Fitting a helical minibinder to a tyrosine-rich strand surface

The site posed a problem of mixed chemistry. Its strands displayed tyrosine rings among carboxylates, amides and small hydroxyl groups, so a binder had to cover aromatic surface while providing partners for the polar groups it buried. The target was a DNA-binding helix-turn-helix protein from Anaerococcus, possibly a single domain of it. All structures, and all verdicts on whether binding rose, fell or held, came from computation rather than measurement.

Target sequence: MLNENIKRLRKEKGFTQKDLAVKVGVSITFISQIENGISKPSDENLKKIADVLGVTVNELEKEKSLSPIEELLSLLIELTEKEIIKWDVTVYELDDISISTTINDVNYYLQFNPYRNAKSDSNYIYFNELQYNPENETEYNLLKKLYETIMMFHNIDGNIYKSISDLKSLLNEEEKE

Starting binder: MSEEEVKEIIKRYRRRTREIVEKYGVANKEKFEKEMEKLMEEFEEIMKEAKDPKDVKEFTGVIFFMKGEYNNVMRQ

Predicted structure:
């Protein structure tokens, strides 16, 4: 989104809205309206904003690109939804499920625990001997969506599993006290 | 190793890993680290005996599970 890109890049440069307004030659109010999506800059003002922020107009108008890991997770989700890849799912305990697949000789191992506040709350994917843990809410939600999509195709009801984990957490809290 | 033996080994080591996380975890990182390192060394010896590529894949999954749980606790 154009307005979000302008705000982000302004902050990365360390500019206040006033700083950007002065450098572009517009009012502070106009910058504020642009950043909040209330007003759209003319092509001339857009070019000035891009120049001040040190980017091209195309870069400024570009939809937010996915990070490499966001793209990877999104592709794995789509391939799973379309049933192009098949996951190996083994249930060892109700809350201990092994999830893996092999794609072009690369092994992917998914560990996901939707009950983050438990001591065993771990969320990651391994591939090429690299461990990736989500670093923000977007990455966590993509990992969660991948997990839920896989479980759907393996007839594992996530709601029952969640209920069991919640009930176990109550028992552990009583033992602590 | 039979398919049943492989599955039982995997189940045992995954369970032992989770028990160490629950017993010590972030609350006692020093003891957690010692117990996890001991467990991972023990499992790596078992993994050396795996010859079937399918078993190697499954045992590799256990190693990554242990390392994942280790890193999750130690980074906190």
């Amino acid at each position: 989104m154009l307005n979000e890109n302008i705000k982000r890049l302004r902050k990365e440069k360390g500019f206040t809205q006033k700083d950007l307004a002065v450098k572009v030659g517009v009012s502070i109010t106009f910058i504020s309206q642009i950043e909040n999506g209330i007003s759209k800059p003319s092509d001339e003002n857009l070019k000035k904003i891009a120049d001040v922020l040190g980017v091209t107009v195309n870069e400024l108008e570009k939809e937010k690109s996915l990070s490499p890991i966001e793209e990877l997770l999104s592709l794995l989700i789509e391939l799973t939804e379309k049933e192009i890849i098949k996951w190996d799912v083994t249930v060892y305990e109700l809350d201990d499920i092994s999830i893996s697949t092999t794609i072009n000789d690369v092994n992917y191992y998914l560990q996901f625990n939707p009950y983050r506040n438990a001591k065993s709350d771990s969320n990651y994917i391994y591939f090429n001997e690299l461990q990736y843990n989500p670093e923000n809410e977007t990455e966590y939600n993509l990992l969660k969506k991948l997990y839920e999509t896989i479980m759907m195709f393996h007839n594992i009801d996530g709601n029952i599993y969640k209920s069991i984990s919640d009930l176990k957490s109550l028992l552990n809290e009583e033992e602590k006290e | 190793m039979s398919e049943e033996e492989v599955k039982e080994i995997i189940k045992r080591y995954r369970r032992r890993t989770r028990e160490i996380v629950e017993k010590y975890g972030v609350a006692n990182k020093e003891k957690f680290e010692k117990e996890m390192e001991k467990l991972m060394e023990e499992f790596e010896e078992i993994m050396k005996e795996a010859k079937d590529p399918k078993d190697v894949k499954e045992f590799t999954g256990v190693i990554f599970f242990m390392k994942g749980e280790y890193n999750n606790v130690m980074r906190q």

The binder's first helix lay against target Tyr92, Glu93 and Asp96, while its third ran from target Asp88 past Tyr109, Tyr124 and Tyr126 to Asn133. Each step mutated the binder and was compared with the reference, the best design so far.

The first step changed Arg14 to Ile, Lys67 to Leu and Glu69 to Met, and the variant was predicted to bind far worse. Arg14 had rested on target Tyr92 and paired with Asp96, Lys67 had grazed Tyr126, and Glu69 had hydrogen-bonded to Ser122. Hydrophobic replacements could not supply that polar chemistry, but without a reliable model of the complex the cause remained uncertain.

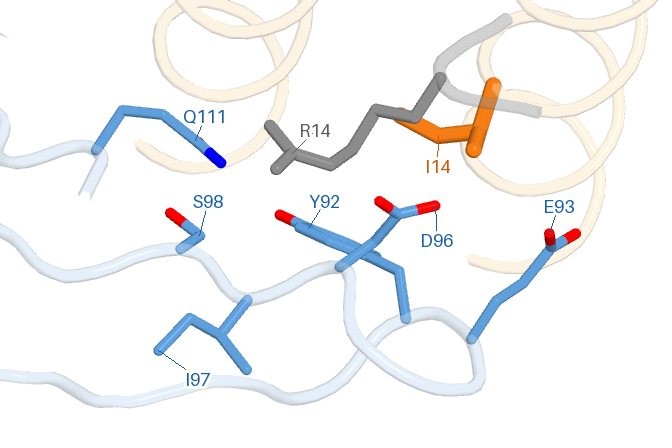
Arg14 to Ile near target Tyr92, Glu93 and Asp96, with the old side chain gray, the new one orange and target residues blue. Each close-up shows one of several predicted models, with close polar atoms joined by dashes; the text follows the consensus of the predictions, so the two can differ.

Next, Ile10 to Val, Phe64 to Tyr and Glu69 to Arg were together predicted to stabilize the complex. Val10 only brushed target Tyr92. Tyr64 preserved ring packing against Tyr109 and Tyr126, and its backbone hydrogen-bonded to Tyr124. Arg69 traded Ser122 for the backbone of Asp95. A positive charge plausibly suited this acidic region, although no mutation could be credited alone. All three entered the reference.

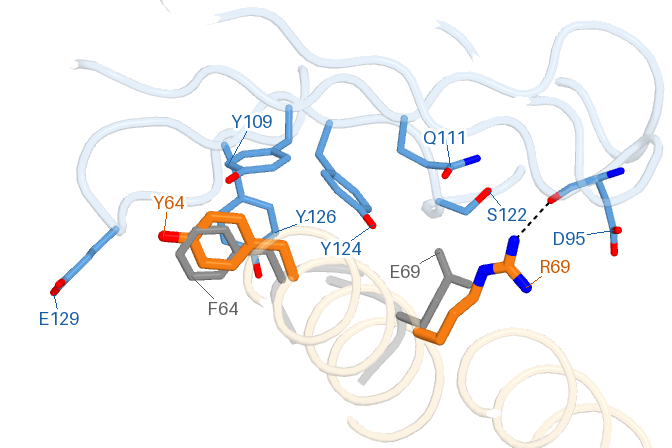
Phe64 to Tyr and Glu69 to Arg, with target Asp95, Tyr109, Ser122, Tyr124 and Tyr126.

With Thr60 to Gln, in the third helix, the design was predicted to bind worse. Threonine had packed against target Tyr109, and the longer amide added hydrogen bonds to Tyr109 and Asn107. However, the bonds from binder Tyr64 to target Tyr124 and binder Arg69 to target Asp95 disappeared, perhaps outweighing the local gain. Thr60 stayed.

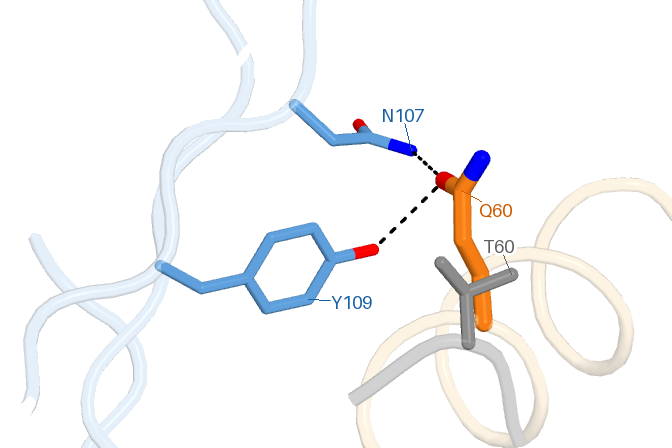
Thr60 to Gln beside target Asn107 and Tyr109.

Combining Glu58 to Ile, Thr60 to Gln and Lys67 to Arg was predicted to destabilize the complex severely. Position 58 had no persistent target contact in either form, and Gln60 scarcely reached target Tyr109. Arg67 gained a salt bridge to Glu129, but the backbone of binder Tyr64 again lost target Tyr124. The set was discarded, its effects unseparated.

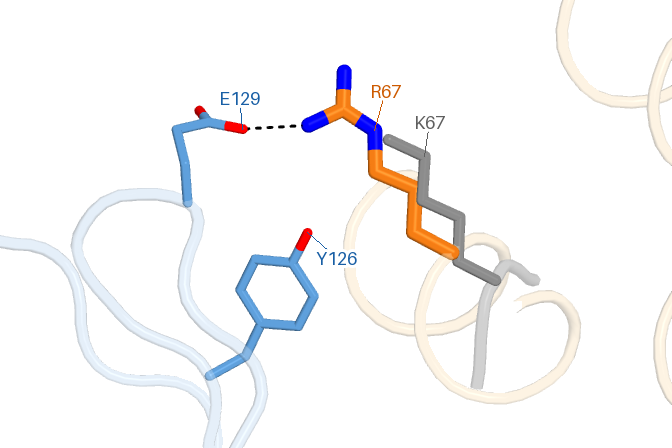
Lys67 to Arg beside target Tyr126 and Glu129.

The following step changed Phe32 to Asp and Gly61 to Asn, giving a design predicted to bind better. Position 32, in the second helix, made no steady target contact before or after. Where glycine had hardly touched target Tyr109, Asn61 packed against it and hydrogen-bonded to Ser100. The binder also shifted, moving its Thr60 from target Tyr109 to Asn107 and letting its Arg18 pair with Glu93. Asn61 offered the more visible explanation, but it was not tested alone. Both mutations were carried forward.

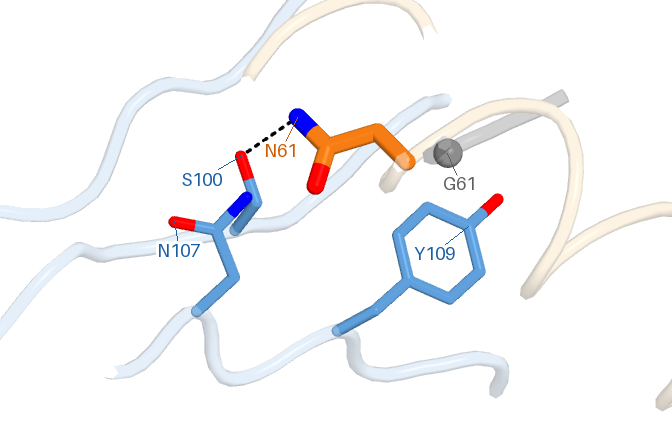
Gly61 to Asn among target Ser100, Asn107 and Tyr109.

Ser2 to Thr left predicted binding essentially unchanged. Neither residue engaged the target from the binder's N-terminal loop, and serine was retained.

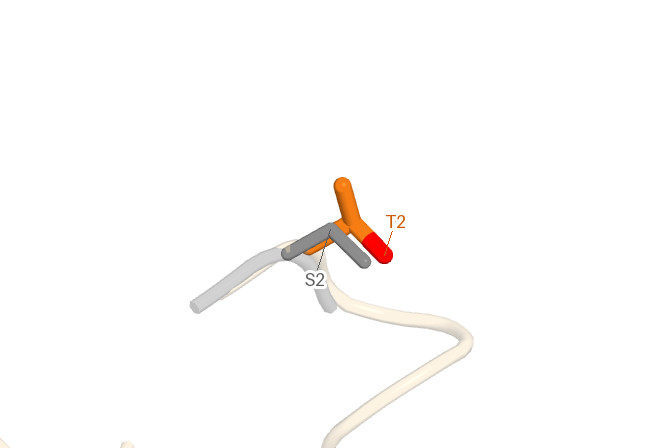
Ser2 to Thr, with no target residue close enough to draw.

Gly68 to Ala was predicted to destabilize the complex. Glycine had lightly touched target Ser122, Tyr124, Tyr126 and Gln131. Alanine packed against both tyrosines, but the backbones of binder residues 64 and 65 lost their hydrogen bonds to Tyr124. Even a methyl group apparently held the helix too far off, and glycine remained.

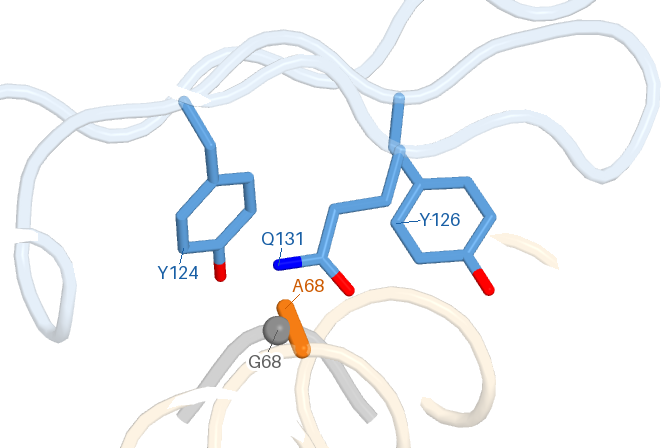
Gly68 to Ala facing target Tyr124, Tyr126 and Gln131.

A variant carrying Arg15 to Lys, Asn71 to Lys and Asn72 to Leu was predicted to bind much worse. Position 15 gave up only a faint contact with target Glu93. Asn71 had hydrogen-bonded to Gln131, and Asn72 to Gln131 and Asn133, whereas Lys71 merely skimmed these residues and Leu72 lay against Asp121. Losing the matched amides was a likely cause, though not an isolated one, and the reference stood.

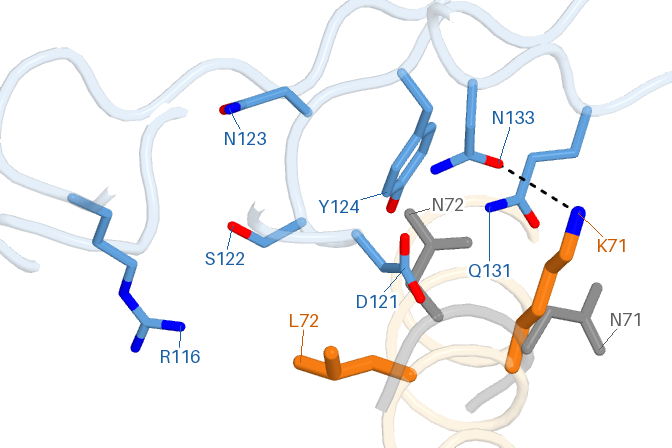
Asn71 to Lys and Asn72 to Leu near target Asp121, Ser122, Gln131 and Asn133.

Thr60 to Gln was then tried on the current reference, where it was predicted to stabilize the complex. Threonine now packed against target Asn107, and glutamine turned that contact into a hydrogen bond. Binder Lys57 and Asn61 also engaged Asn107, while Tyr64 lost a bond to the backbone of target Glu129. The shift that accompanied Asp32 and Asn61 had presumably made room for a side chain that was unfavorable earlier. Gln60 joined the reference.

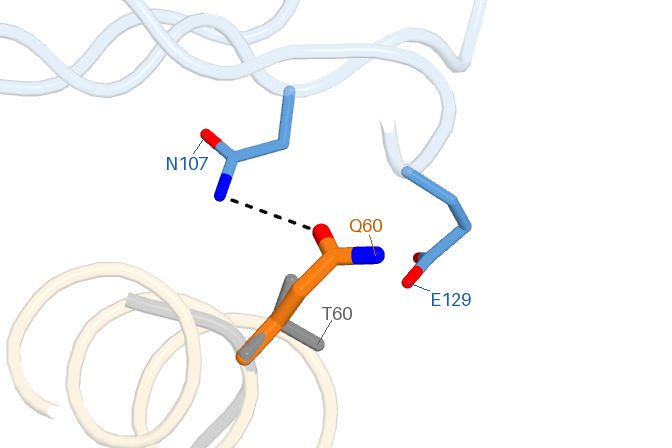
Thr60 to Gln with target Asn107 and Glu129.

On its own, Glu58 to Ile was predicted to destabilize the complex greatly and was not kept. Both side chains only grazed target Tyr92, so local contacts did not explain the result. Elsewhere, binder Phe65 and Asn72 lost hydrogen bonds to target Tyr124 and Ser122, suggesting an indirect effect on the third helix.

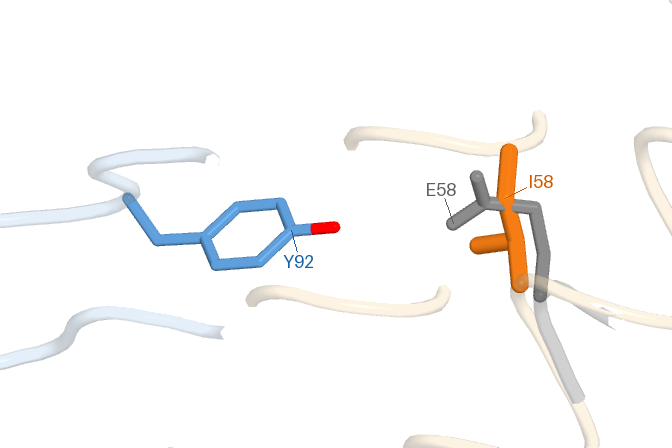
Glu58 to Ile near target Tyr92.

After Val10 to Trp, the design was predicted to bind far worse. Valine had packed against target Tyr92, and the indole reached Ser98 as well. Yet binder Arg14 came off Tyr92 and Arg18 lost its salt bridge to Glu93, as though the bulky ring had displaced the first helix. Val10 stayed.

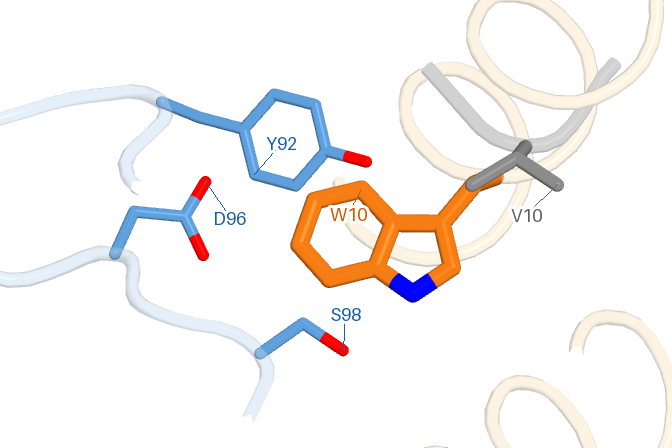
Val10 to Trp with target Tyr92, Asp96 and Ser98.

Lys67 to Arg alone made no appreciable difference to predicted binding. Arginine packed against target Tyr126 as lysine had and added a salt bridge to Glu129, whose benefit may have been offset by desolvation. Lysine was kept.

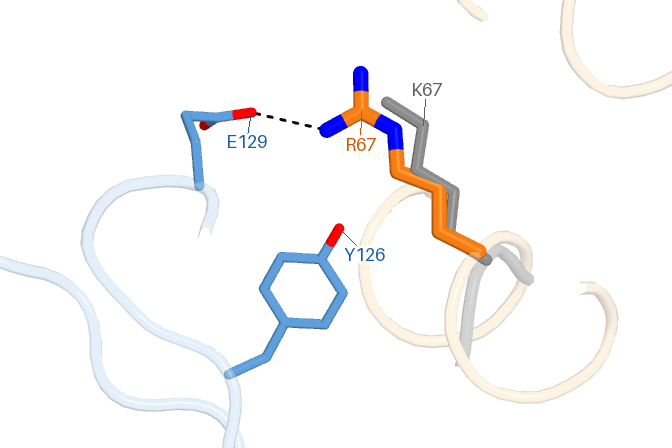
Lys67 to Arg with target Tyr126 and Glu129.

Lys34 to Glu was likewise predicted to be neutral. This second-helix position had no lasting target contact with either charge, and the reference was unchanged.

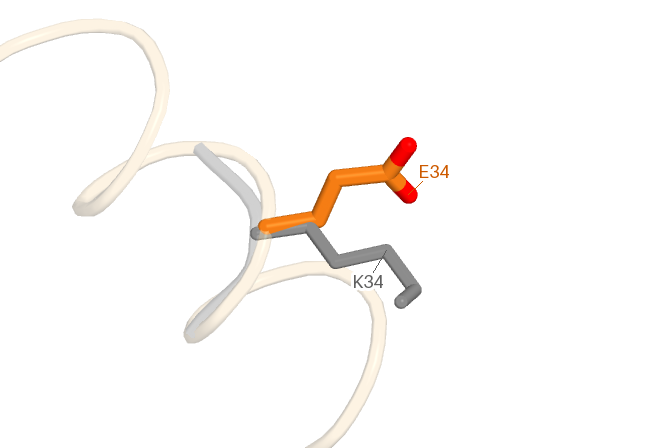
Lys34 to Glu, with no target residue near enough to show.

Lys67 to Leu was predicted to destabilize the complex strongly. Leucine still packed against target Tyr126, but binder Phe65 lost Tyr109 and Asn72 lost its bond to Ser122. Since arginine had been tolerated, the position probably needed a long, positively charged side chain near target Glu129. Lys67 remained.

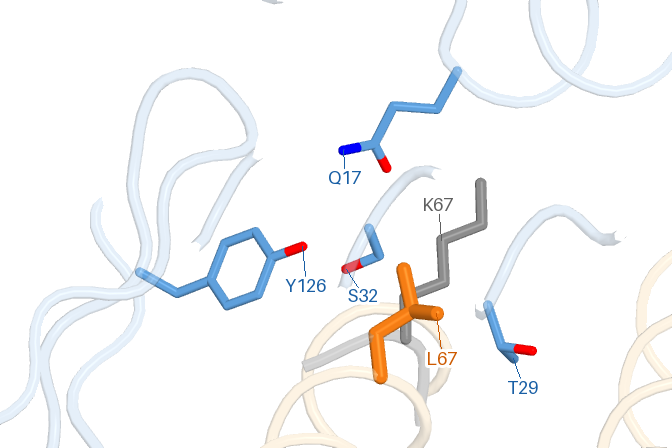
Lys67 to Leu, with the old binder laid onto the new pose and target Gln17, Thr29, Ser32 and Tyr126 drawn.

With Val6 to Ala, predicted binding held about level. Neither side chain made steady contact with the target from this first-helix position, and valine was retained.

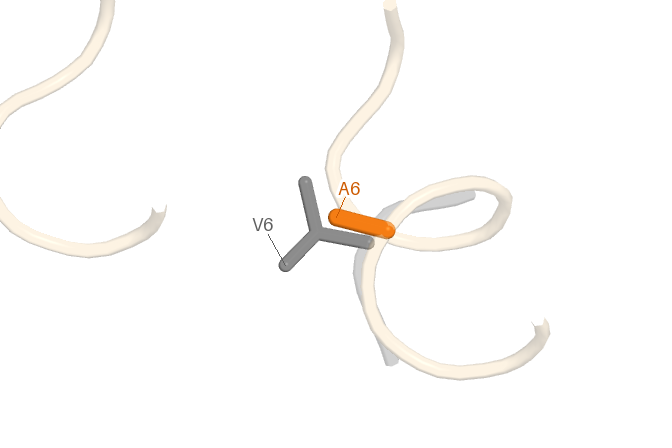
Val6 to Ala, with no target residue within drawing distance.

Together, Arg18 to Phe, Gln60 to Arg and Lys67 to Arg yielded a design predicted to bind much worse. Phe18 touched target Leu94 but forfeited the salt bridges to Glu93 and Asp96. Arg60 still bonded to Asn107, although binder Lys57 and Asn61 lost that residue, and Arg67 paired with Glu129 while leaving Tyr126. As Arg67 alone had been neutral, suspicion fell on the other two mutations. None was adopted.

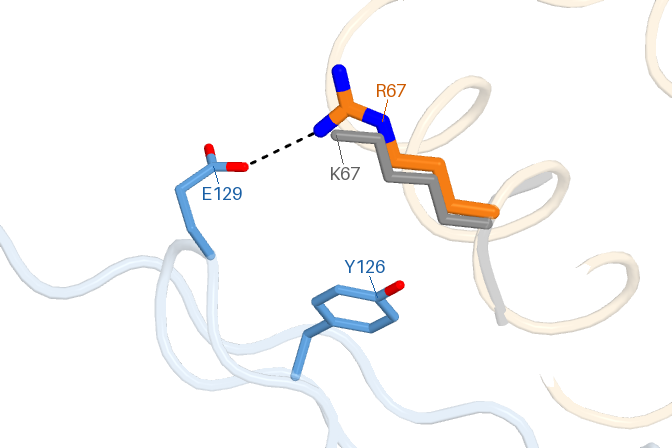
Lys67 to Arg near target Tyr126 and Glu129.

The best design therefore carried Ile10 to Val, Phe32 to Asp, Thr60 to Gln, Gly61 to Asn, Phe64 to Tyr and Glu69 to Arg. It was predicted to bind far better than the starting binder, with a confidently modelled interface.

Final binder: MSEEEVKEIVKRYRRRTREIVEKYGVANKEKDEKEMEKLMEEFEEIMKEAKDPKDVKEFQNVIYFMKGRYNNVMRQ

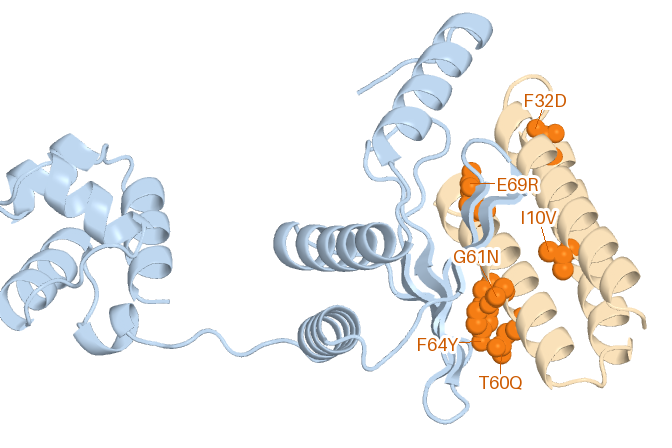
The final complex, with the target pale blue, the binder pale orange and side chains that differ from the start as orange spheres.

On the first helix, the predictions favored a modest aliphatic residue at position 10 against target Tyr92, with Arg14 and Arg18 meeting the acidic patch of Glu93 and Asp96. On the third, they favored Lys57 opposite target Asp88 and, together, Gln60 and Asn61 bonding to Asn107 and Ser100. Binder aromatics at 64 and 65 covered target Tyr109 and Tyr126, while glycine at 68 appeared to let the backbone reach Tyr124. Lysine or arginine suited position 67, and asparagines at 71 and 72 matched target Ser122, Gln131 and Asn133. The predictions argued against added bulk at 10 or 68 and against hydrophobic replacement of Glu58 or Lys67, with less direct evidence against replacing Arg14, Arg18 or Asn72 in that way. Throughout, a new contact was of little predicted value if it cost the polar bonds that seated the helices.